# Reshaping a minibinder's interface with MobC

The target is MobC, a plasmid mobilization relaxosome protein from Pseudomonadota.

Target sequence, possibly a single domain: MAHPIKEKDPTLKKRAGQAGVEANRKIRSKRFEIRFTPEEWVALQQRASEAGASSTAIYARSILLPSNHLADQETKAEHKLRVQLLASLGKIGSNINQIARALNRMKVWNDTTKGMFQELTKIQEGVNTISQLFKEKK

Starting minibinder: SEREAFMEYLDEIKKSGIEMTEEEEADYRAAKFMINLLFNLPGDTFGYAVDNIERMLYPIVKDNPKLKKKLDRQVKALRKLQQ

This is the structural model for those sequences.
């Protein structure tokens, strides 16, 4: 098989849409250009898609600047998962409180019931810790 | 509030440098959890919970006269809220 001409340049070319992005984003007044091979470009797009990023550019900025507000932008898929997890953790926390209150209503204090209360405490601490991680705002 | 005062007392125990056994640490955490539940408990269940908080914390502070005296004060303050 003769090699086809590799005339496809992975160089990022400015299009009307890219010029429009620059016009629409006047706070981002600085730009630079990076060239990729076709294989690198496909891999970058795939990673952006797998991450649920709304664009390859947003994904790339999040990788380059992970500690700033640009890196903190949440994808739609990540937001949905975070909301679902927080809701589930809230239900678990409520159930743990119900069990702890029921344990107190039994008015039986011995090694067994104290141990049960200690385990409920550990679970509630775990729920609170995980919930706090997902409540960090962006 | 009595909750806030008790939480400050718990922090004082933690900062005191008392070495807790693994069981005592579990009791300290359990007492902290029970304090947060306490104000949603009715009548005699409230009093029962206060007694258990005292039982869990007393062994931790029994050899520290200042913290032991503060425990007695904190428990007494909570018992005054009981119906």
């Amino acid at each position: 098989m003769a090699h086809p001409i590799k005339e496809k340049d992975p160089t990022l070319k400015k299009r009307a849409g890219q010029a429009g992005v620059e016009a629409n984003r006047k706070i981002r007044s600085k730009r630079f250009e990076i060239r990729f091979t076709p294989e690198e470009w496909v891999a970058l797009q795939q990673r952006a898609s797998e991450a649920g990023a709304s664009s390859t550019a947003i994904y790339a900025r999040s990788i380059l600047l992970p500690s700033n507000h640009l890196a903190d932008q949440e994808t739609k898929a990540e937001h949905k998962l975070r909301v679902q997890l927080l809701a589930s953790l809230g239900k678990i926390g409520s159930n743990i409180n119900q069990i702890a209150r029921a344990l107190n209503r039994m008015k039986v204090w011995n090694d067994t019931t104290k141990g049960m209360f200690q385990e409920l405490t550990k679970i509630q601490e775990g729920v609170n810790t995980i919930s706090q991680l997902f409540k960090e705002k962006k | 509030s009595e909750r806030e005062a008790f939480m400050e007392y718990l922090d004082e125990i933690k900062k005191s440098g008392i070495e807790m056994t693994e069981e005592e640490e579990a009791d300290y955490r359990a007492a902290k959890f029970m304090i947060n539940l306490l104000f949603n408990l009715p009548g005699d269940t409230f009093g029962y919970a206060v007694d258990n908080i005292e039982r869990m914390l007393y062994p931790i502070v029994k050899d520290n006269p200042k913290l032991k005296k503060k425990l007695d004060r904190q428990v007494k303050a909570l018992r005054k809220l009981q119906q």

Every structure and outcome here is a computational prediction, with nothing measured at the bench.

## The binder's loop and its flanking helices

Step 1 pairs p.Asn40Glu with p.Asp44Tyr and gives a predicted loss against the starting design. Binder Asn40, on helix 2, only grazes target Arg101, while Asp44, in the following loop, forms a salt bridge with target Lys107. Tyrosine cannot supply that negative charge, which may matter, but the variant has no reliably modelled pose and either substitution could be responsible.

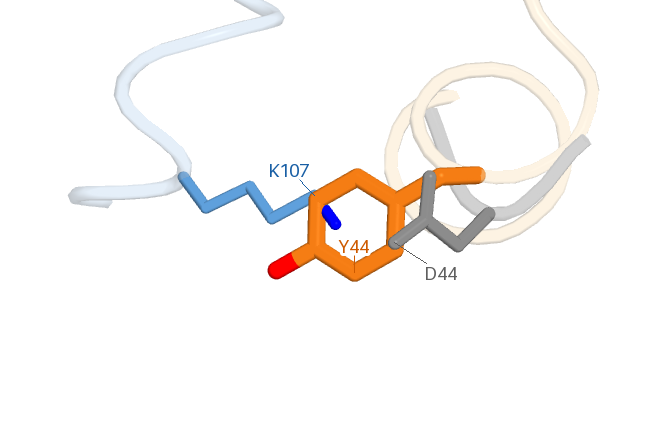
p.Asp44Tyr overlaid on the earlier pose near target Lys107, with the old side chain gray, the new one orange and the target blue. Only one of the repeated predictions is pictured each time, with dashes for its possible hydrogen bonds; the text goes by what most predictions agree on, which may be fewer bonds.

In step 2, p.Arg55Asn alone produces a predicted loss. Binder Arg55, on helix 3, makes only glancing contact with target Trp109, yet the variant with the shorter, neutral asparagine cannot be placed with confidence. So slight a contact does not explain the result.

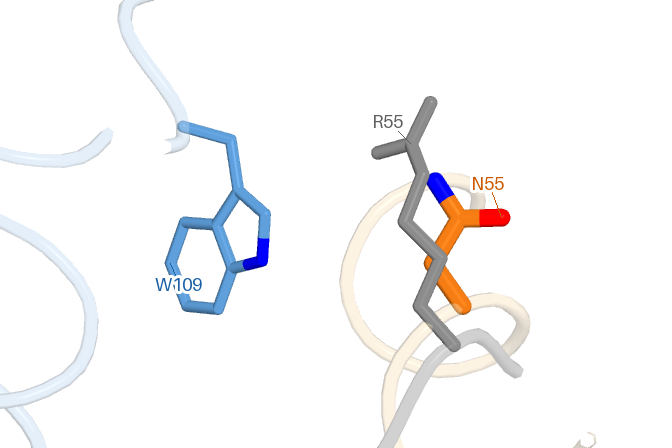
p.Arg55Asn beside target Trp109.

Step 3 combines p.Asp27Tyr and p.Leu37Ser, for a predicted loss. On binder helix 2, Asp27 forms a salt bridge with target Lys114 and a hydrogen bond to Gln118, while Leu37 rests against target Asn97 and Phe117. Removing a charge and a hydrophobic side chain together plausibly loosens this helix, although the new contacts are uncertain.

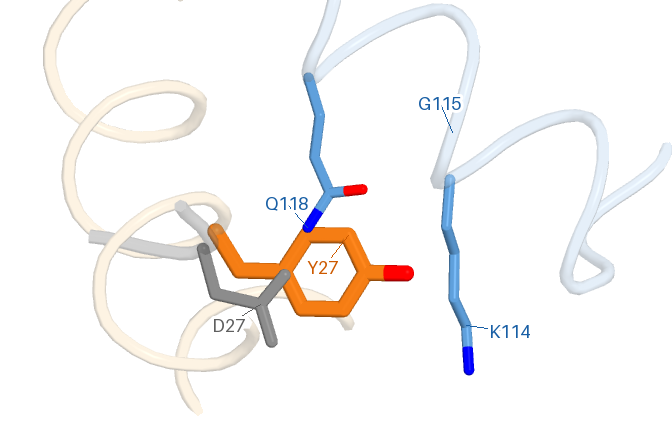
p.Asp27Tyr with target Lys114, Gly115 and Gln118.

Step 4 brings p.Phe33Trp, p.Asp44Glu and p.Thr45Trp together, and the result is a predicted loss. Binder Phe33, on helix 2, nestles among target Ala100, Phe117, Leu120, Thr121 and Gln124, and the loop's Thr45 meets target Asn104 and Arg105. Glutamate preserves the charge at position 44, while the tryptophans add considerable bulk. Crowding is possible, but there is no trustworthy pose to show it.

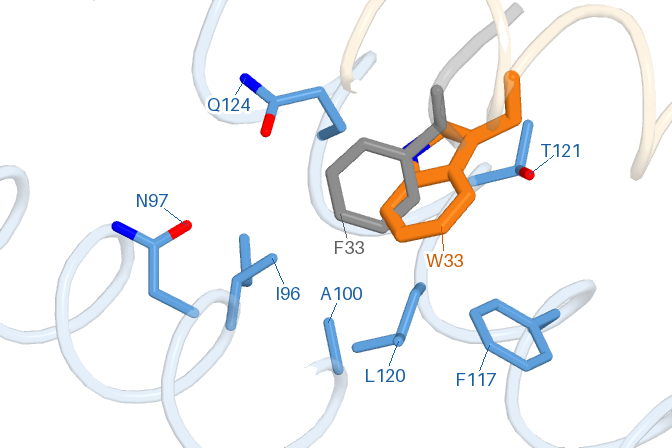
p.Phe33Trp among target Ala100, Phe117, Leu120, Thr121 and Gln124.

With p.Tyr48Ser, step 5 yields a predicted loss. Binder Tyr48, on helix 3, lies against target Asn104 and Lys107 and hydrogen bonds to the backbone of Val108 and Trp109. The variant's placement is unresolved. In these surroundings, serine may be too short to replace what the ring and its hydroxyl provide.

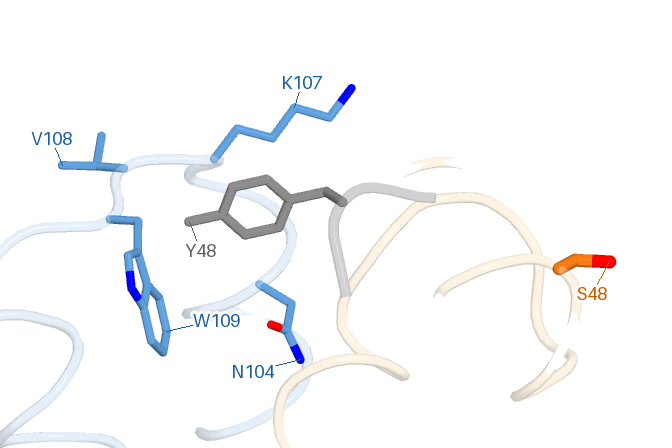
p.Tyr48Ser overlaid on the earlier pose, with target Asn104, Lys107, Val108 and Trp109.

Step 6 makes p.Asp44Glu and p.Arg55Tyr, at a predicted loss. The first lengthens the acid facing target Lys107, and the second trades a positive charge near target Trp109 for an aromatic ring. Both look chemically reasonable, but no dependable complex emerges, and the cause remains open.

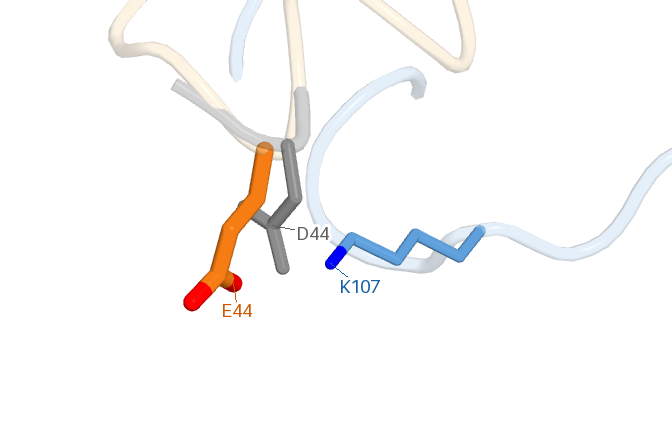
p.Asp44Glu overlaid on the earlier pose, next to target Lys107.

In step 7, p.Asp27Ser on its own gives a predicted loss. The pose is uncertain, but neutral serine cannot keep aspartate's salt bridge to target Lys114, which probably helps hold this version of the binder. The starting design is still the current lead.

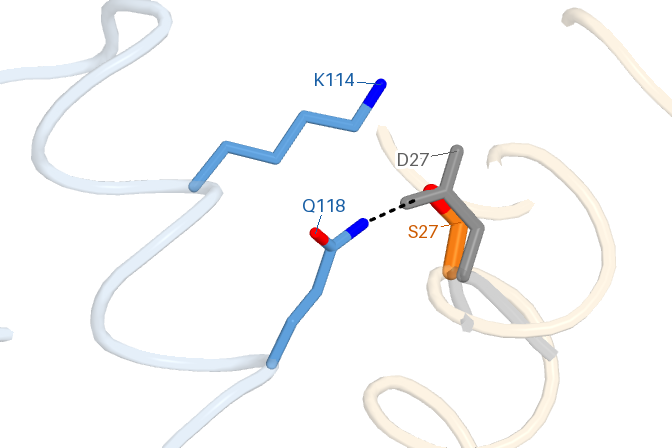
p.Asp27Ser facing target Lys114 and Gln118.

## Around target Asn104, Arg105 and Trp109

Step 8 combines p.Asp27Ser, p.Thr45Asp and p.Met56Phe, for a predicted gain. Binder Ser27 keeps a hydrogen bond to target Gln118 but gives up Lys114. In the loop, Asp45 adds a salt bridge to target Arg105, which threonine merely touches, and its backbone hydrogen bonds to Asn104. On helix 3, Met56 contacts only target Trp109, whereas Phe56 also reaches Lys114 and Phe117.

Elsewhere, binder Asn52 gains a hydrogen bond to target Asn104, binder Phe33 and Leu37 leave target Phe117, and binder Asp44 loses its salt bridge. Since p.Asp27Ser alone is unfavorable, the benefit probably comes from the new acid, the new ring or both. All three substitutions pass into the current lead.

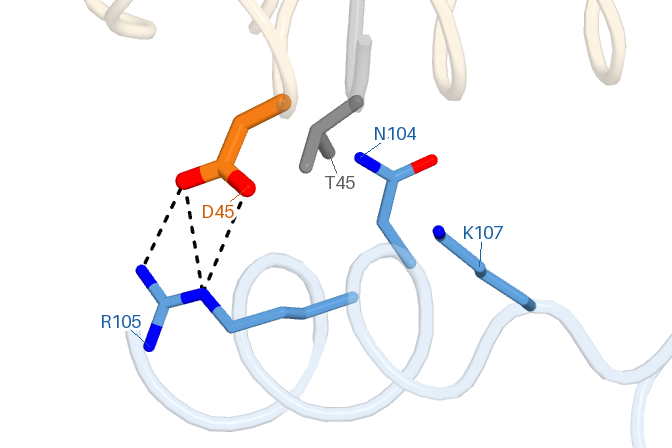
p.Thr45Asp with target Asn104, Arg105 and Lys107.

Step 9 applies p.Ser27Asp, p.Asp45Thr and p.Tyr48Phe, and a predicted loss follows. Binder Asp27 and Asp44 recover their salt bridges to target Lys114 and Lys107, respectively. Binder Phe48 spreads across target Asn104, Lys107, Val108 and Trp109, where the current lead's tyrosine meets only Lys107. However, Thr45 loses target Arg105 and the backbone hydrogen bond to Asn104. The acid at position 45 may be worth more than the recovered contacts, although this step does not isolate it.

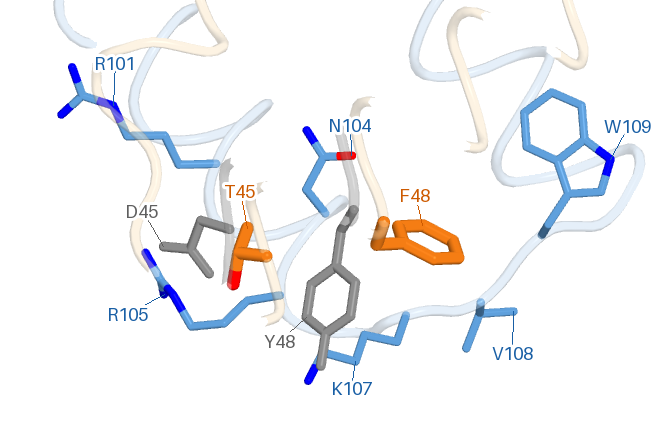
p.Tyr48Phe and p.Asp45Thr with target Arg101, Asn104, Arg105, Lys107, Val108 and Trp109.

## The aromatic positions of binder helices 2 and 3

For step 10, p.Tyr48Val and p.Phe56Leu give a large predicted loss. Both remove rings from binder helix 3, one beside target Lys107 and the other against Trp109, Lys114 and Phe117. Leucine remains hydrophobic but lacks a flat face for those aromatic neighbors. That may contribute, though the variant has no credible pose to inspect.

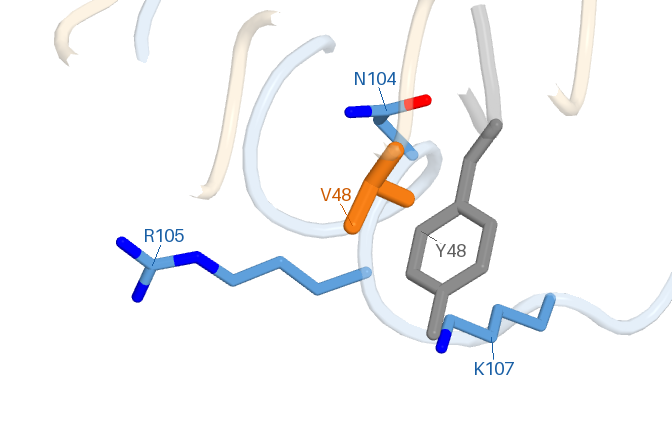
p.Tyr48Val near target Asn104, Arg105 and Lys107.

Step 11 introduces p.Phe33Ile and p.Tyr48Pro, and the predicted loss is large. In the current lead, Phe33 lies against target Ala100, Thr121 and Gln124, a surface that the shorter, branched isoleucine may cover poorly. Proline lacks a backbone amide hydrogen and could distort binder helix 3. With the complex unresolved, both explanations are inferences.

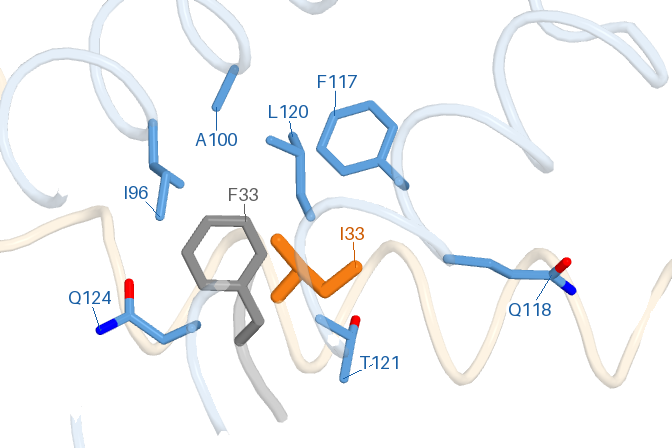
p.Phe33Ile amid target residues including Ala100, Phe117, Thr121 and Gln124.

In step 12, p.Ala26Ser and p.Phe56Ser lead to a large predicted loss. Binder Ala26, on helix 2, sits against target Gln118, and serine adds just a hydroxyl there. At position 56, serine removes the whole ring that meets target Trp109 and Phe117. This seems the likelier cause, but the substitutions are not separated and the new arrangement is unclear.

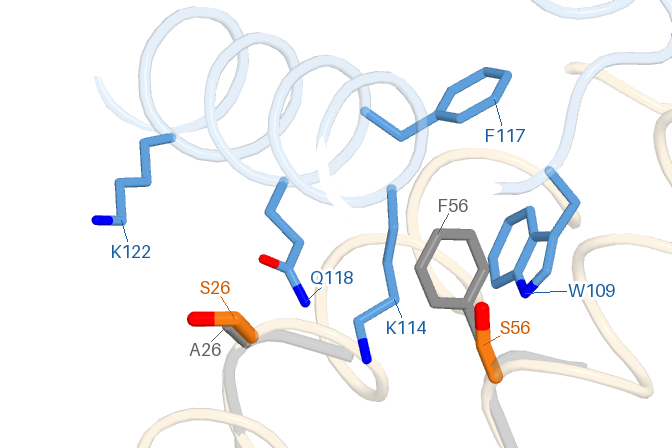
p.Phe56Ser and p.Ala26Ser overlaid on the earlier pose, with target Trp109, Lys114, Phe117, Gln118 and Lys122.

Step 13 joins p.Ser27Val to p.Phe33Met, with a large predicted loss. Valine has no hydroxyl to offer target Gln118, and methionine puts a flexible chain in place of the rigid ring by target Ala100 and Thr121. Either change might unsettle binder helix 2, and the variant finds no convincing position on MobC. The design from step 8 remains the current lead.

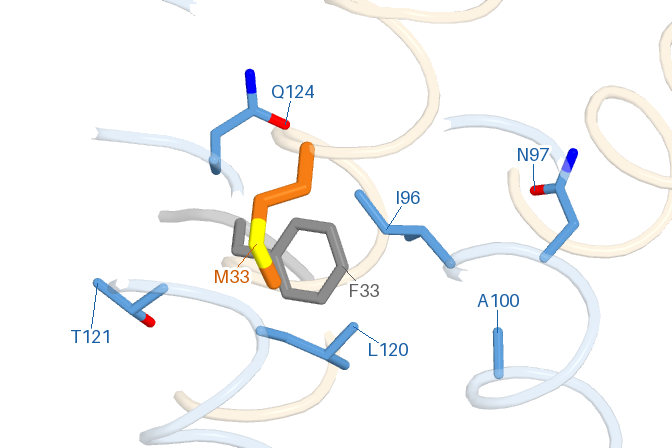
p.Phe33Met with target Ile96, Asn97, Ala100, Leu120, Thr121 and Gln124.

## Polar contacts at target Arg101, Asn104 and Lys114

Step 14 pairs p.Glu23Asp with p.Tyr48Ser and gives a large predicted gain. On binder helix 2, Asp23 keeps glutamate's salt bridge to target Lys114 and hydrogen bond to Gln118, and adds a backbone hydrogen bond to Gln118. Binder Ser48 still touches target Lys107 and now hydrogen bonds to both the backbone and the side chain of Asn104. Binder Phe56 loses contact with target Lys114. Both substitutions enter the current lead.

The same p.Tyr48Ser is a predicted loss in step 5, so its effect appears to depend on context. The changes from step 8, or the shorter acid at position 23, may let a small hydroxyl side chain approach target Asn104. Neither substitution can claim the gain alone.

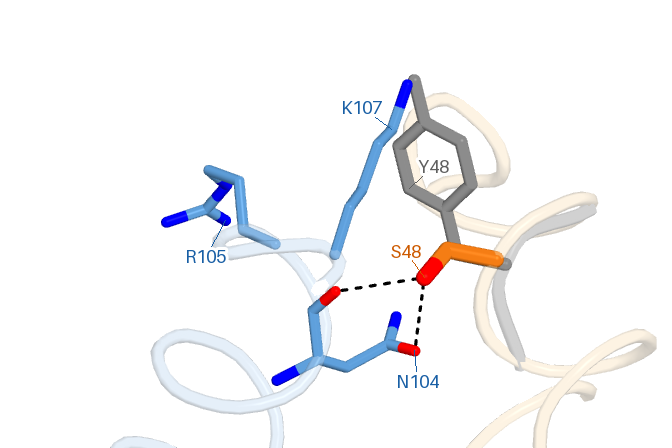
p.Tyr48Ser with target Asn104, Arg105 and Lys107.

In step 15, the single substitution p.Leu41Asp brings a predicted gain. In the binder's loop, Leu41 leans against target Arg101, whereas Asp41 forms a salt bridge with it. The neighbors also rearrange. Binder Asp44 pairs with target Arg105, while Asp45 moves from Arg105 to Arg101 and loses its backbone hydrogen bond to Asn104. Binder Met34 picks up target Asn104, and Leu37 leaves target Ala100. The gain belongs to this substitution, probably because a more acidic loop complements the target's arginines. Asp41 is carried into the current lead.

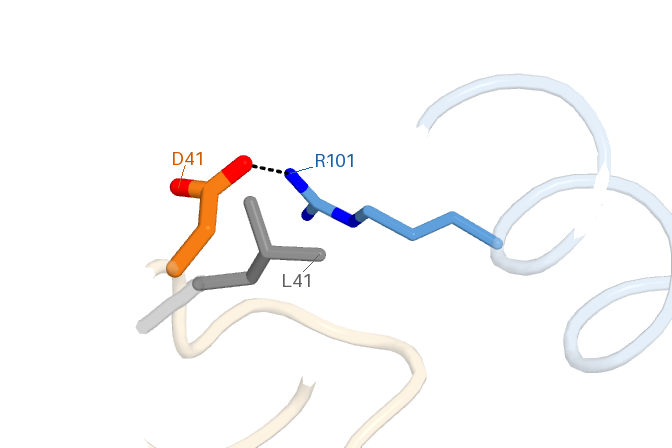
p.Leu41Asp facing target Arg101.

Step 16 makes p.Asp23Glu and p.Ala49Val, resulting in a predicted loss. Binder Glu23 keeps aspartate's bonds to target Lys114 and Gln118. On helix 3, Val49 presses against target Asn104, which alanine scarcely reaches. Binder Asp41 and Phe56 gain packing against target Arg101 and Lys114, respectively. In exchange, target Asn104 loses its contact with binder Met34 and its hydrogen bond with Asp45, and binder Asn52 leaves target Phe117. Valine may crowd the network around Asn104, but the longer acid could also contribute. Neither substitution is kept.

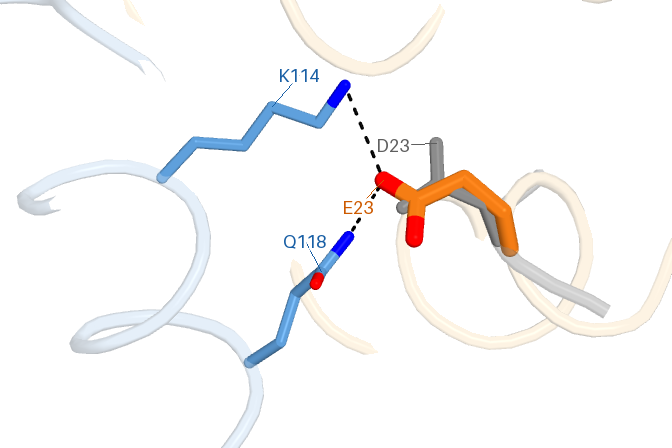
p.Asp23Glu with target Lys114 and Gln118.

## The interface as a whole

The best design is the one from step 15, a large predicted gain over the start, with a confidently modelled interface. It carries p.Glu23Asp, p.Asp27Ser, p.Leu41Asp, p.Thr45Asp, p.Tyr48Ser and p.Met56Phe.

Final sequence: SEREAFMEYLDEIKKSGIEMTEDEEASYRAAKFMINLLFNDPGDDFGSAVDNIERFLYPIVKDNPKLKKKLDRQVKALRKLQQ

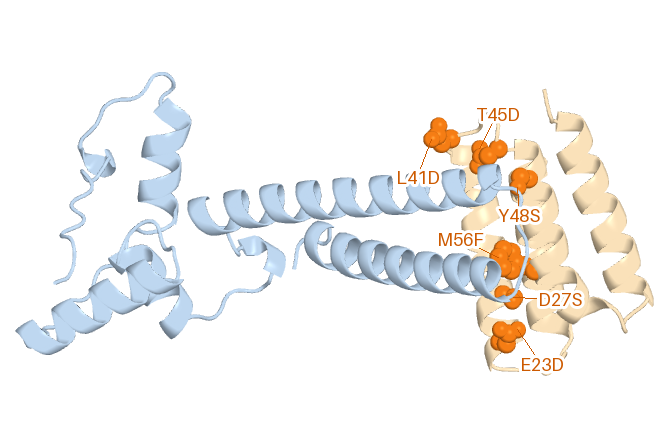
The whole final complex, with MobC pale blue, the binder pale orange and the side chains that differ from the start as orange spheres.

Against MobC, the predictions favor an acidic binder loop, with Asp41 and Asp45 facing target Arg101 and Asp44 facing target Arg105. Asp41 has the clearest support, because its gain comes from a lone substitution. Around target Asn104, they favor compact hydrogen bonding side chains, namely binder Asp45, Ser48 and Asn52, though Ser48 is favored only in the company of other substitutions.

Along binder helix 2, the preferred design sets a short acid, Asp23, against target Lys114. Small residues at positions 26, 27 and 30 meet target Gln118, and Arg29 pairs with target Glu125. Hydrophobic contact comes from binder Phe33 against target Ala100, Thr121 and Gln124, and from binder Phe56 against target Trp109 and Phe117, supported by the binder's Met34 and Leu37.

The predictions argue against replacing either phenylalanine, putting large aromatics in the loop, using valine or proline at position 48, or enlarging Ala49, although all of these warnings come from combined substitutions. They also favor keeping Arg55 over asparagine. Overall, they reward acids opposite the target's arginines and a polar network around its Asn104, with the binder's phenylalanine rings kept in place.